Biochemist: The target is arsenate reductase from Alphaproteobacteria: MMELYGLKNCDTCRKAKKALDGAQVRYAFHDIREEPPTKMQVGHWAKAAGWEKLLNKSSTTWRNLDEAQKTGITEKKALALMAEHPTLIKRPVIETIIDKGPTQVFVGWSKDVQNEVLS

The starting binder is a nanobody: DVQLVESGGGLVQAGGSLRLSCAASGFTFSIYSSYWGRQAPGKGREWVSGISYDGSSDAYASSVKGRFTISRDNAKNTLYLQMNNLKPEDTALYYCARYDYSRGGILYWGQGTQVTVSS

Predicted complex (target, then binder):
């Protein structure tokens, strides 16, 4: 079973759910607007997948930020921004459960992500 | 702090049934997916079953599918495992688990409850 994070009204999240359903892969879906991720949770995703991959610079939320917040962006600034504004988090975030060691974290729904998650 | 306390284990004849319980405390149980795992003597710990935070999705290891049923009662902060048609190979120490966001996805495990199935 996978842990899937995103928004109910996100087209990419709908595509991911449909593909997981078609492959008979079970998942728990978490709407990050209804259940905002904690700072620790965002930090875990950033460590596992890379904070740059996690940060959604194509979002309206990113475009509306003050230039001072965007200039010279660092991991610390990005984590704080994503915790404050969950819509800055690229969707979906997918966590796989393993018995030992850190979970695998995938971000988005690129072909590479699909190949890892649906295989 | 976080506590998971398993109970309901015991000695049972093959073909029999047991119901395991896991009492959760020290965290908001209703927002976490929950899992059962087991460890047979001389073997590593294995995943048995998982259930989403709201109970809407569940999954089972192939070895127990159709015989075991996972459920939860969020009002009582309790996770359950109904085990039917038990086999000697089901003999193990059974643990409930929660996903641990702060540790990078390592499941938090309880102390376990022993299930022994005699032939």
């Amino acid at each position: 079973m996978m842990e899937l994070y995103g928004l109910k009204n996100c087209d990419t999240c709908r595509k991911a759910k449909k593909a997981l359903d078609g492959a008979q892969v079970r998942y728990a879906f978490h709407d990050i607007r209804e259940e905002p991720p904690t700072k620790m949770q965002v930090g875990h995703w950033a460590k596992a997948a890379g904070w740059e991959k996690l940060l959604n610079k194509s979002s309206t939320t990113w475009r509306n930020l003050d230039e001072a917040q965007k200039t010279g962006i660092t991991e610390k600034k990005a984590l704080a921004l994503m915790a404050e504004h969950p819509t800055l988090i690229k969707r979906p975030v997918i966590e796989t459960i393993i018995d030992k060691g850190p979970t695998q974290v995938f971000v988005g729904w690129s072909k590479d992500v699909q190949n890892e998650v649906l295989s | 702090d976080v506590q998971l306390v398993e109970s309901g284990g015991g000695l049972v004849q093959a073909g029999g049934s047991l119901r395991l319980s896991c009492a959760a405390s020290g965290f908001t149980f209703s927002i976490y997916s929950s899992y059962w795992g087991r460890q047979a003597p001389g073997k590593g710990r294995e995943w048995v079953s998982g259930i989403s935070y709201d109970g809407s999705s569940d999954a089972y290891a192939s070895s127990v599918k159709g015989r075991f049923t996972i459920s939860r009662d969020n009002a009582k902060n309790t996770l359950y495992l109904q085990m039917n048609n038990l086999k000697p190979e089901d003999t193990a120490l059974y643990y409930c688990a929660r996903y641990d966001y702060s540790r990078g996805g390592i499941l938090y495990w309880g102390q376990g409850t022993q299930v022994t199935v005699s032939s």

Structural biologist: All structures and effects here are computed rather than measured, with each outcome drawn from comparing predicted interfaces.

Biochemist: Numbering each chain sequentially, the first trial changes binder Ser33 to Arg and Ser57 to Gly. What happens?

Structural biologist: Ser33 in CDR1 hydrogen-bonds to target Glu3, and Ser57 in CDR2 to the backbone of target Tyr27. The pair scores below the starting design, which remains our reference, the best so far. No reliable pose emerges. Both serine hydroxyls are gone, so either substitution could be responsible.

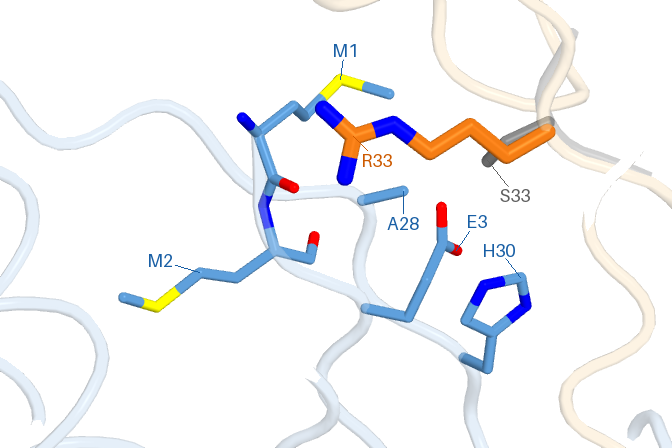
Ser33 to Arg, overlaid on the earlier pose, with the old side chain gray, the new one orange, and target residues including Glu3 and Ala28 blue. Dashes in these pictures mark polar contacts in a single prediction; the description keeps to bonds found in a majority of the models.

Biochemist: What about Tyr101 to Ile, in CDR3?

Structural biologist: Tyr101 rests against target Gln41. With isoleucine, the modelled interaction gets weaker. The binder's placement is uncertain, but a branched, nonpolar side chain may suit this polar patch poorly.

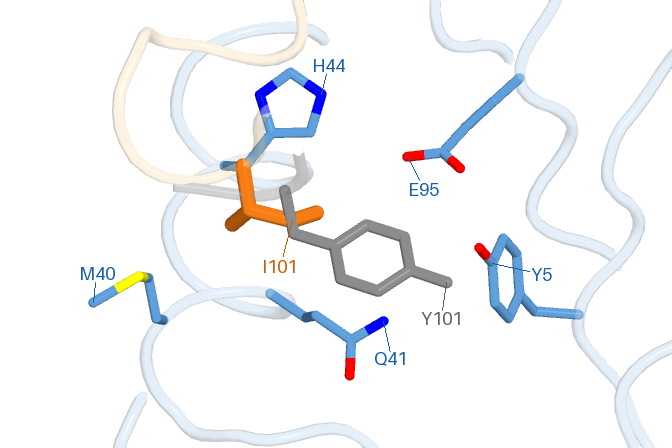
Tyr101 to Ile, with target Gln41, His44 and Glu95.

Biochemist: And Arg103 to Ser, in the same loop?

Structural biologist: Arg103 has no consistent contact with the target. The substitution is predicted to be neutral and is not kept. Serine finds no partner either, which probably explains the indifference.

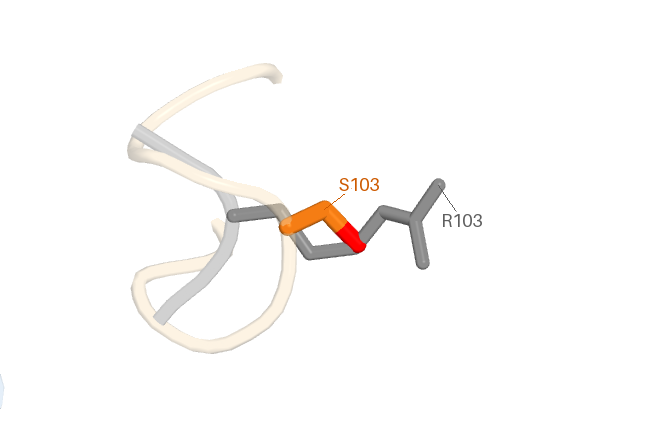
Arg103 to Ser, with no target residue close enough to draw.

Biochemist: How does Asp58 to Thr fare?

Structural biologist: This CDR2 aspartate only grazes target Arg26. Replacing it is expected to hurt. There is no dependable pose to inspect, though losing a negative charge near that arginine might matter.

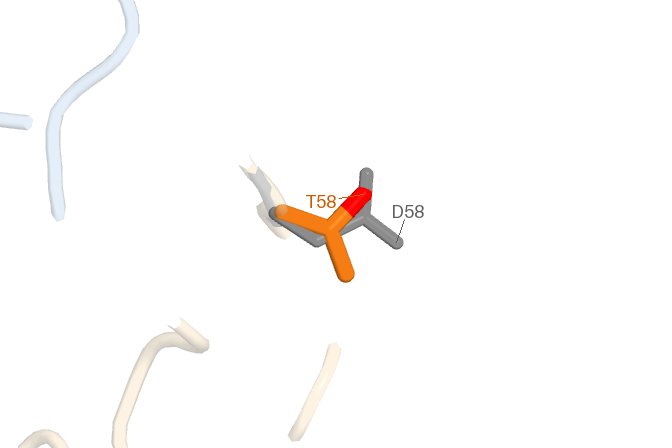
Asp58 to Thr, overlaid on the earlier pose, with no target residue within drawing range.

Biochemist: What does Tyr101 to Ser do?

Structural biologist: It removes the ring that lies against target Gln41. The modelled interaction gets stronger, and this becomes the reference. Ser101 still touches Gln41 and now hydrogen-bonds to target Gln41, Trp45 and Glu95. The short side chain seems to place its hydroxyl among partners that tyrosine's more distant hydroxyl misses.

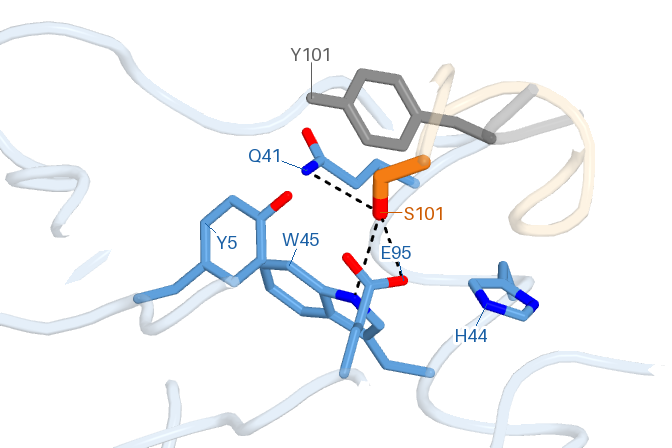
Tyr101 to Ser, with target Gln41, Trp45 and Glu95.

Biochemist: From there, what about Ser102 to His with Gly105 to Ser?

Structural biologist: Both are in CDR3, where Ser102 leans on target Gln41 and the Gly105 backbone hydrogen-bonds to target Thr103. The combination is predicted to be strongly deleterious. The binder cannot be placed with confidence. Added bulk or lost glycine flexibility could disturb the loop, but the two effects cannot be separated.

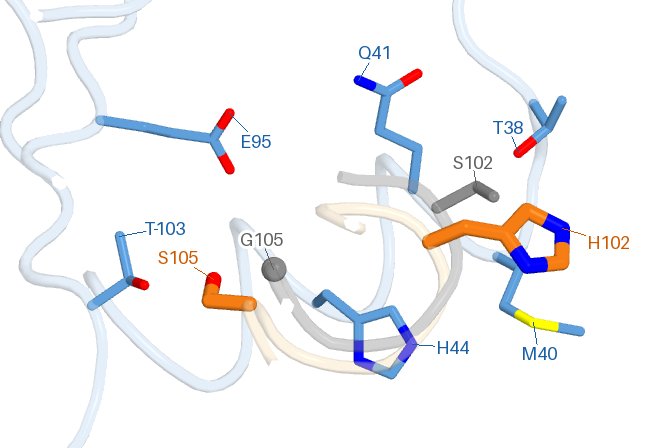
Ser102 to His and Gly105 to Ser, with target Met40, Gln41 and Thr103.

Biochemist: Next is Ile31 to Arg, together with Arg103 to Ser.

Structural biologist: Ile31 in CDR1 brushes target His30, and Arg103 now just reaches target Met40. This variant scores above the reference, so both substitutions carry forward. Arg31 forms a salt bridge with target Glu35, while Ser103 stays marginal. Since Arg103 to Ser was neutral alone in the starting design, the new charge pair is the likelier cause.

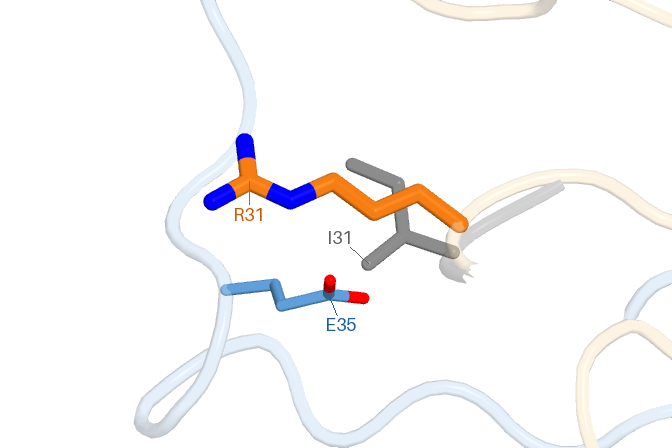
Ile31 to Arg, with target Glu35.

Biochemist: What happens with Ser101 to Lys?

Structural biologist: Ser101 holds its hydrogen bonds to target Gln41, Trp45 and Glu95. In this design, lysine is expected to hurt. It makes a salt bridge to target Glu35 and still touches Gln41, but the serine's bonds disappear, as does the packing of binder Tyr53 on target Phe29. Here the bridge apparently fails to cover those losses.

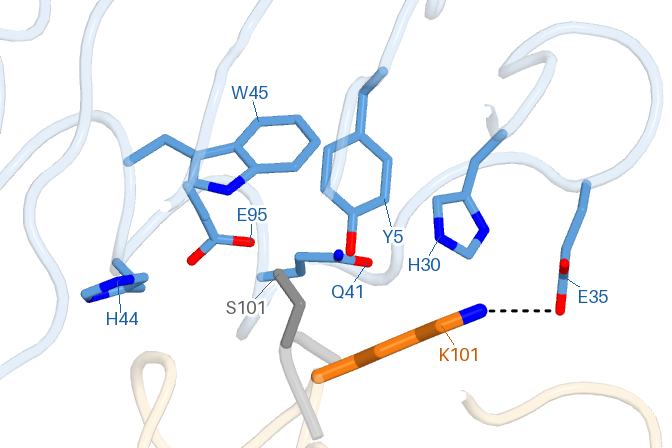
Ser101 to Lys, with target Glu35, Gln41, Trp45 and Glu95.

Biochemist: And Ser34 to Met alongside Ser101 to Lys?

Structural biologist: Ser34 in CDR1 has no stable target contact, whereas Ser101 has its polar network. The pair scores below the reference. Met34 does not engage the target, and Lys101 only lies against target Gln41, although binder Ser102 gains contact with target Met40. The missing hydrogen bonds are again a plausible cost.

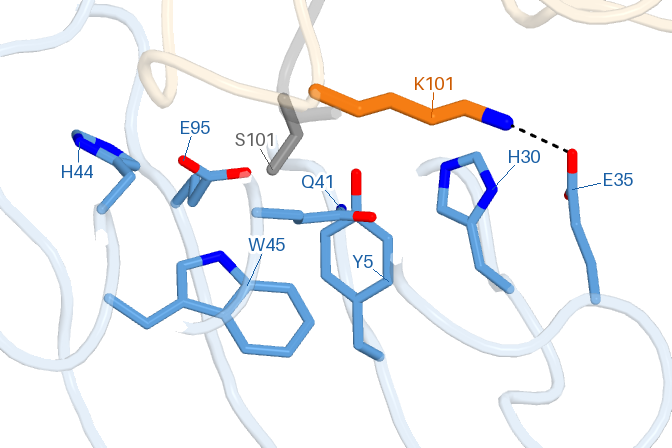
Ser101 to Lys, with target residues including Glu35, Gln41 and His44.

Biochemist: Suppose Tyr99 to Asn accompanies Ser101 to Lys?

Structural biologist: Tyr99 in CDR3 sits against target Glu3, Glu95 and Ile97 and, like Ser101, hydrogen-bonds to Glu95. The modelled interaction gets much weaker. Without a trustworthy pose, I can only suggest that small, polar asparagine replaces the ring's packing poorly while the serine's bonds are also absent.

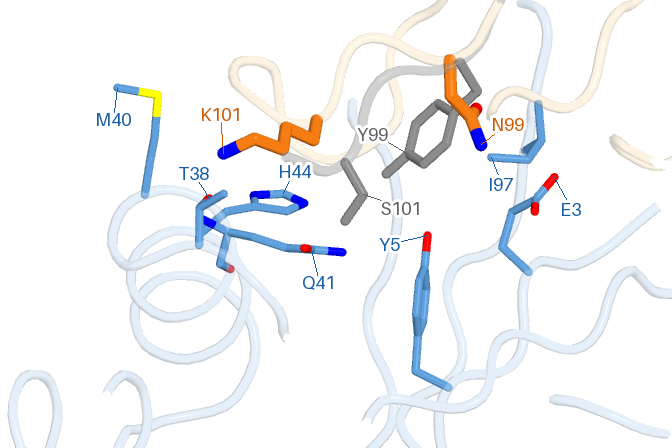
Tyr99 to Asn and Ser101 to Lys, overlaid on the earlier pose, with target Glu3, Gln41 and Ile97.

Biochemist: What about Tyr99 to Leu?

Structural biologist: That gives up the same ring and its hydrogen bond to target Glu95. The result is predicted to be neutral, so the reference keeps tyrosine. Leu99 contacts target Ile97, binder Ala59 picks up target Met1, and Ser101 loses its hydrogen bond to target Gln41. Hydrophobic bulk may matter more at position 99 than the hydroxyl does.

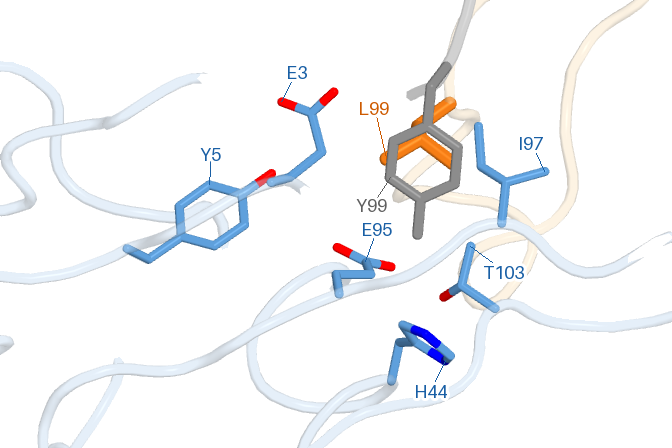
Tyr99 to Leu, with target Glu3, Glu95 and Ile97.

Biochemist: Over in CDR2, how does Tyr53 to Ala compare?

Structural biologist: Tyr53 lies across target strand residues Ala28, Phe29 and His30, and hydrogen-bonds to the Phe29 backbone. Alanine is predicted to be deleterious. It makes no lasting contact, and binder Arg31 loses its bridge to target Glu35. The ring probably both covers the strand and steadies the neighbouring loop.

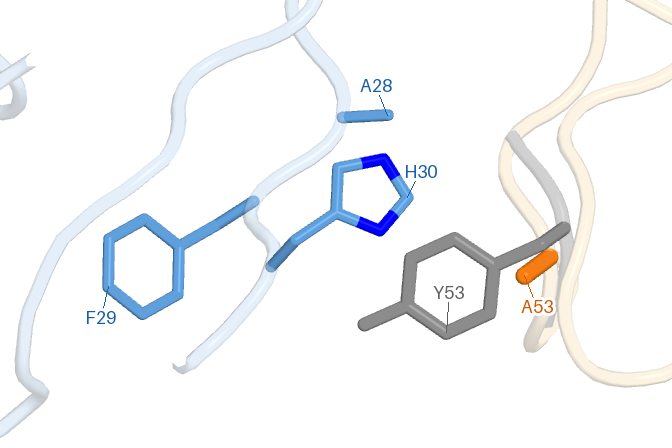
Tyr53 to Ala, with target Ala28, Phe29 and His30.

Biochemist: And Ser101 to His?

Structural biologist: The serine's partners are still target Gln41, Trp45 and Glu95. Histidine scores below the reference. It retains only the packing against Gln41, which suggests that being polar is insufficient unless the geometry also allows bonds to form.

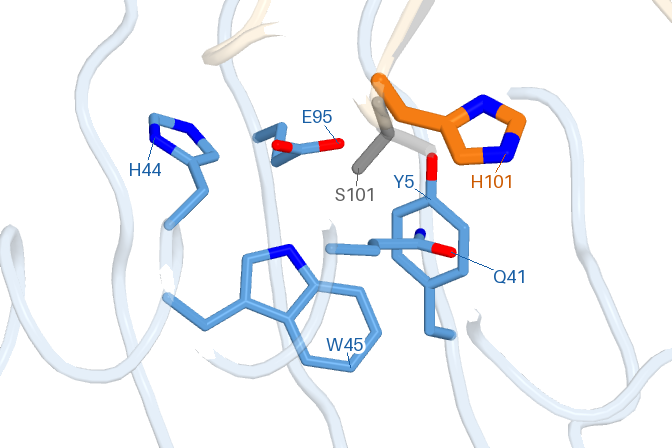
Ser101 to His, with target Gln41, Trp45 and Glu95.

Biochemist: What follows from binder Tyr35 to Val plus Tyr53 to Ala?

Structural biologist: Tyr35 in CDR1 contacts target Met1 and Ile97 and hydrogen-bonds to target Glu3, while Tyr53 covers the strand around target Phe29. Losing both is expected to hurt greatly. Val35 hardly reaches Ile97, Ala53 has no steady partner, and the binder shifts. Its Ser33, Trp47 and Gly55 gain contacts with target Met1, Ile97 and Arg26, respectively, but its Arg31, Ser52 and Asp58 lose theirs with target Glu35, Ala28 and Arg26. Together, the rings appear to fix the binder's orientation.

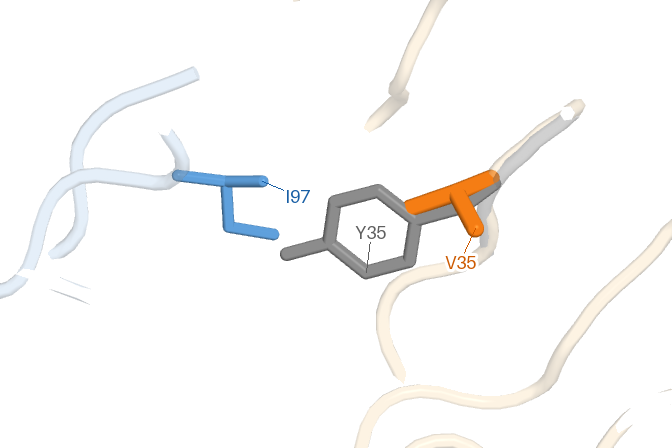
Tyr35 to Val, with the old binder overlaid on the new pose, beside target Ile97.

Biochemist: How about Ser52 to Phe with Ser101 to Tyr?

Structural biologist: Ser52 in CDR2 sits against target Ala28, and Ser101 bonds to the patch around target Gln41. This variant scores far below the reference and has no convincing pose. Tyrosine has already trailed serine at position 101, and phenylalanine may crowd the target strand, though its share is unknown.

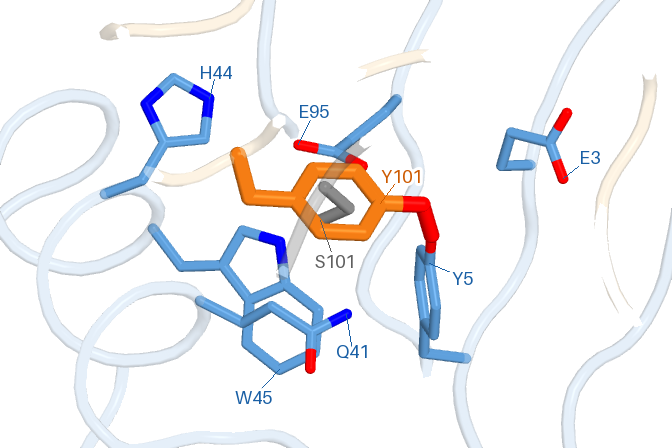
Ser101 to Tyr, with target Gln41, His44, Trp45 and Glu95.

Biochemist: What of Ser33 to Phe with Ile51 to Val?

Structural biologist: Ser33 hydrogen-bonds to target Glu3, and Ile51 in CDR2 skims target Met1. The modelled interaction gets far weaker, and the placement is unresolved. As with arginine earlier, a large residue at position 33 may not fit, but neither trial isolates that substitution.

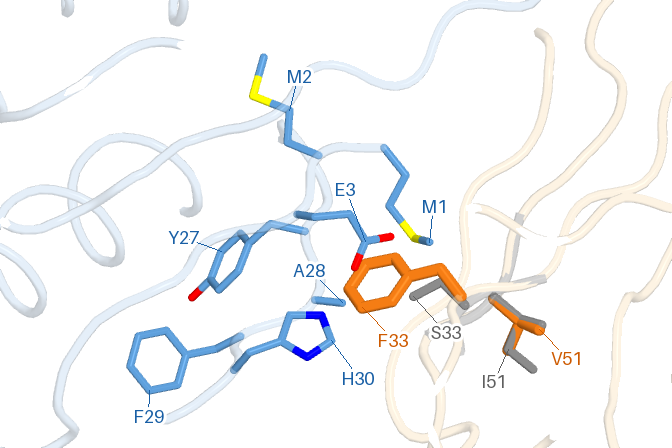
Ser33 to Phe and Ile51 to Val, overlaid on the earlier pose, with target Met1, Glu3 and Ala28.

Biochemist: And Arg31 to Gln with Gly105 to Gln?

Structural biologist: Arg31 pairs with target Glu35, while Gly105 lightly touches target His44 and Thr103. The prediction is strongly deleterious, with no well-defined pose. Glutamine cannot supply the charge at position 31, and a side chain at 105 may strain or crowd CDR3. Either could contribute.

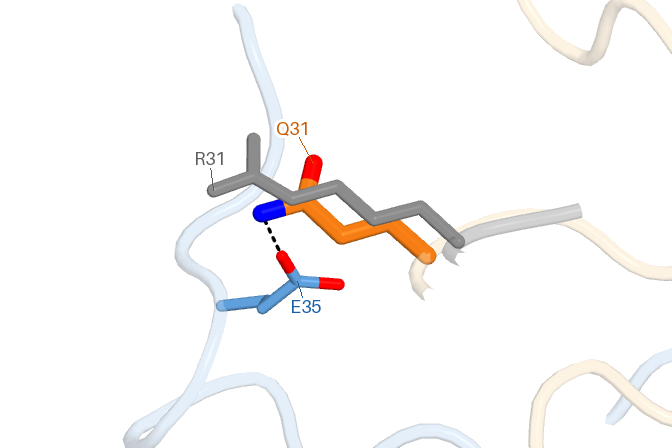
Arg31 to Gln, with target Glu35.

Biochemist: What happens with Tyr99 to Leu and Ser101 to Lys together?

Structural biologist: Tyr99 contacts target Glu3, Glu95 and Ile97, and Ser101 bonds to target Gln41, Trp45 and Glu95. The modelled interaction gets much stronger, making this the new reference. Leu99 rests on Glu3. Lys101 bridges to target Glu35, has a backbone hydrogen bond with target Thr38, and lies along Gln41. Binder Gly105 gains a backbone-to-backbone bond with target Thr103, and binder Ala59 meets target Met1, while Arg31 loses its bridge to Glu35.

Separately, the leucine is predicted to be neutral and the lysine deleterious, so the benefit depends on the combination. Perhaps the smaller hydrophobic residue lets CDR3 settle where lysine and the loop backbone can both engage.

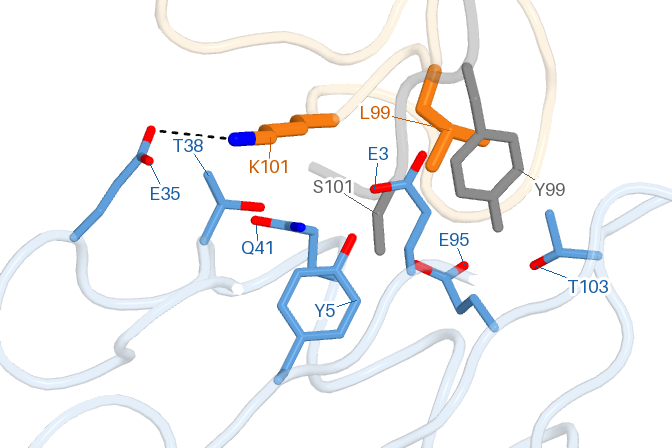
Tyr99 to Leu and Ser101 to Lys, with target Glu3, Glu35, Thr38, Gln41 and Thr103.

Biochemist: Which design is best overall?

Structural biologist: That one, carrying Ile31 to Arg, Tyr99 to Leu, Tyr101 to Lys and Arg103 to Ser. It scores far above the start, with moderate confidence in its predicted interface.

Its sequence is: DVQLVESGGGLVQAGGSLRLSCAASGFTFSRYSSYWGRQAPGKGREWVSGISYDGSSDAYASSVKGRFTISRDNAKNTLYLQMNNLKPEDTALYYCARLDKSSGGILYWGQGTQVTVSS

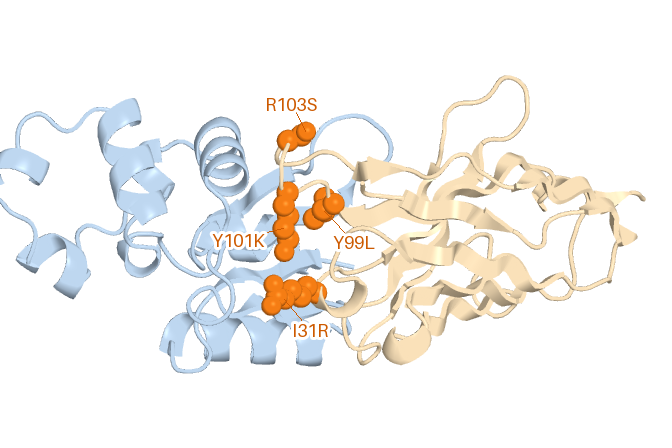
The whole final complex, with the target pale blue, the binder pale orange, and side chains that differ from the start as orange spheres.

Biochemist: So what does this target want from a binder?

Structural biologist: The predictions favor tyrosines that both pack and hydrogen-bond: binder Tyr35 at target Met1, Glu3 and Ile97, and binder Tyr53 along target Ala28 to His30. Around them, they favor keeping the small binder residues Ser33, Ser52 and Ser57, although that evidence comes from paired substitutions. Binder Asp58 and Ala59 meet target Arg26, and binder Leu107 supplies hydrophobic contact with target Ile97.

They also favor a positive charge that reaches target Glu35, from binder Arg31 or, in the best design, Lys101. Binder positions 99 and 101 are best chosen together: with Tyr99, serine leads the residues tried at 101, but Leu99 with Lys101 scores far above that pairing. Binder position 103 seems tolerant.

The predictions argue against trimming Tyr53, especially along with Tyr35, against threonine at 58, and against isoleucine or histidine at 101 beside Tyr99. More tentatively, since these came in pairs, they disfavor asparagine at 99 and added bulk at binder positions 33, 52, 102 and 105, the last being where glycine brings its backbone up to target Thr103.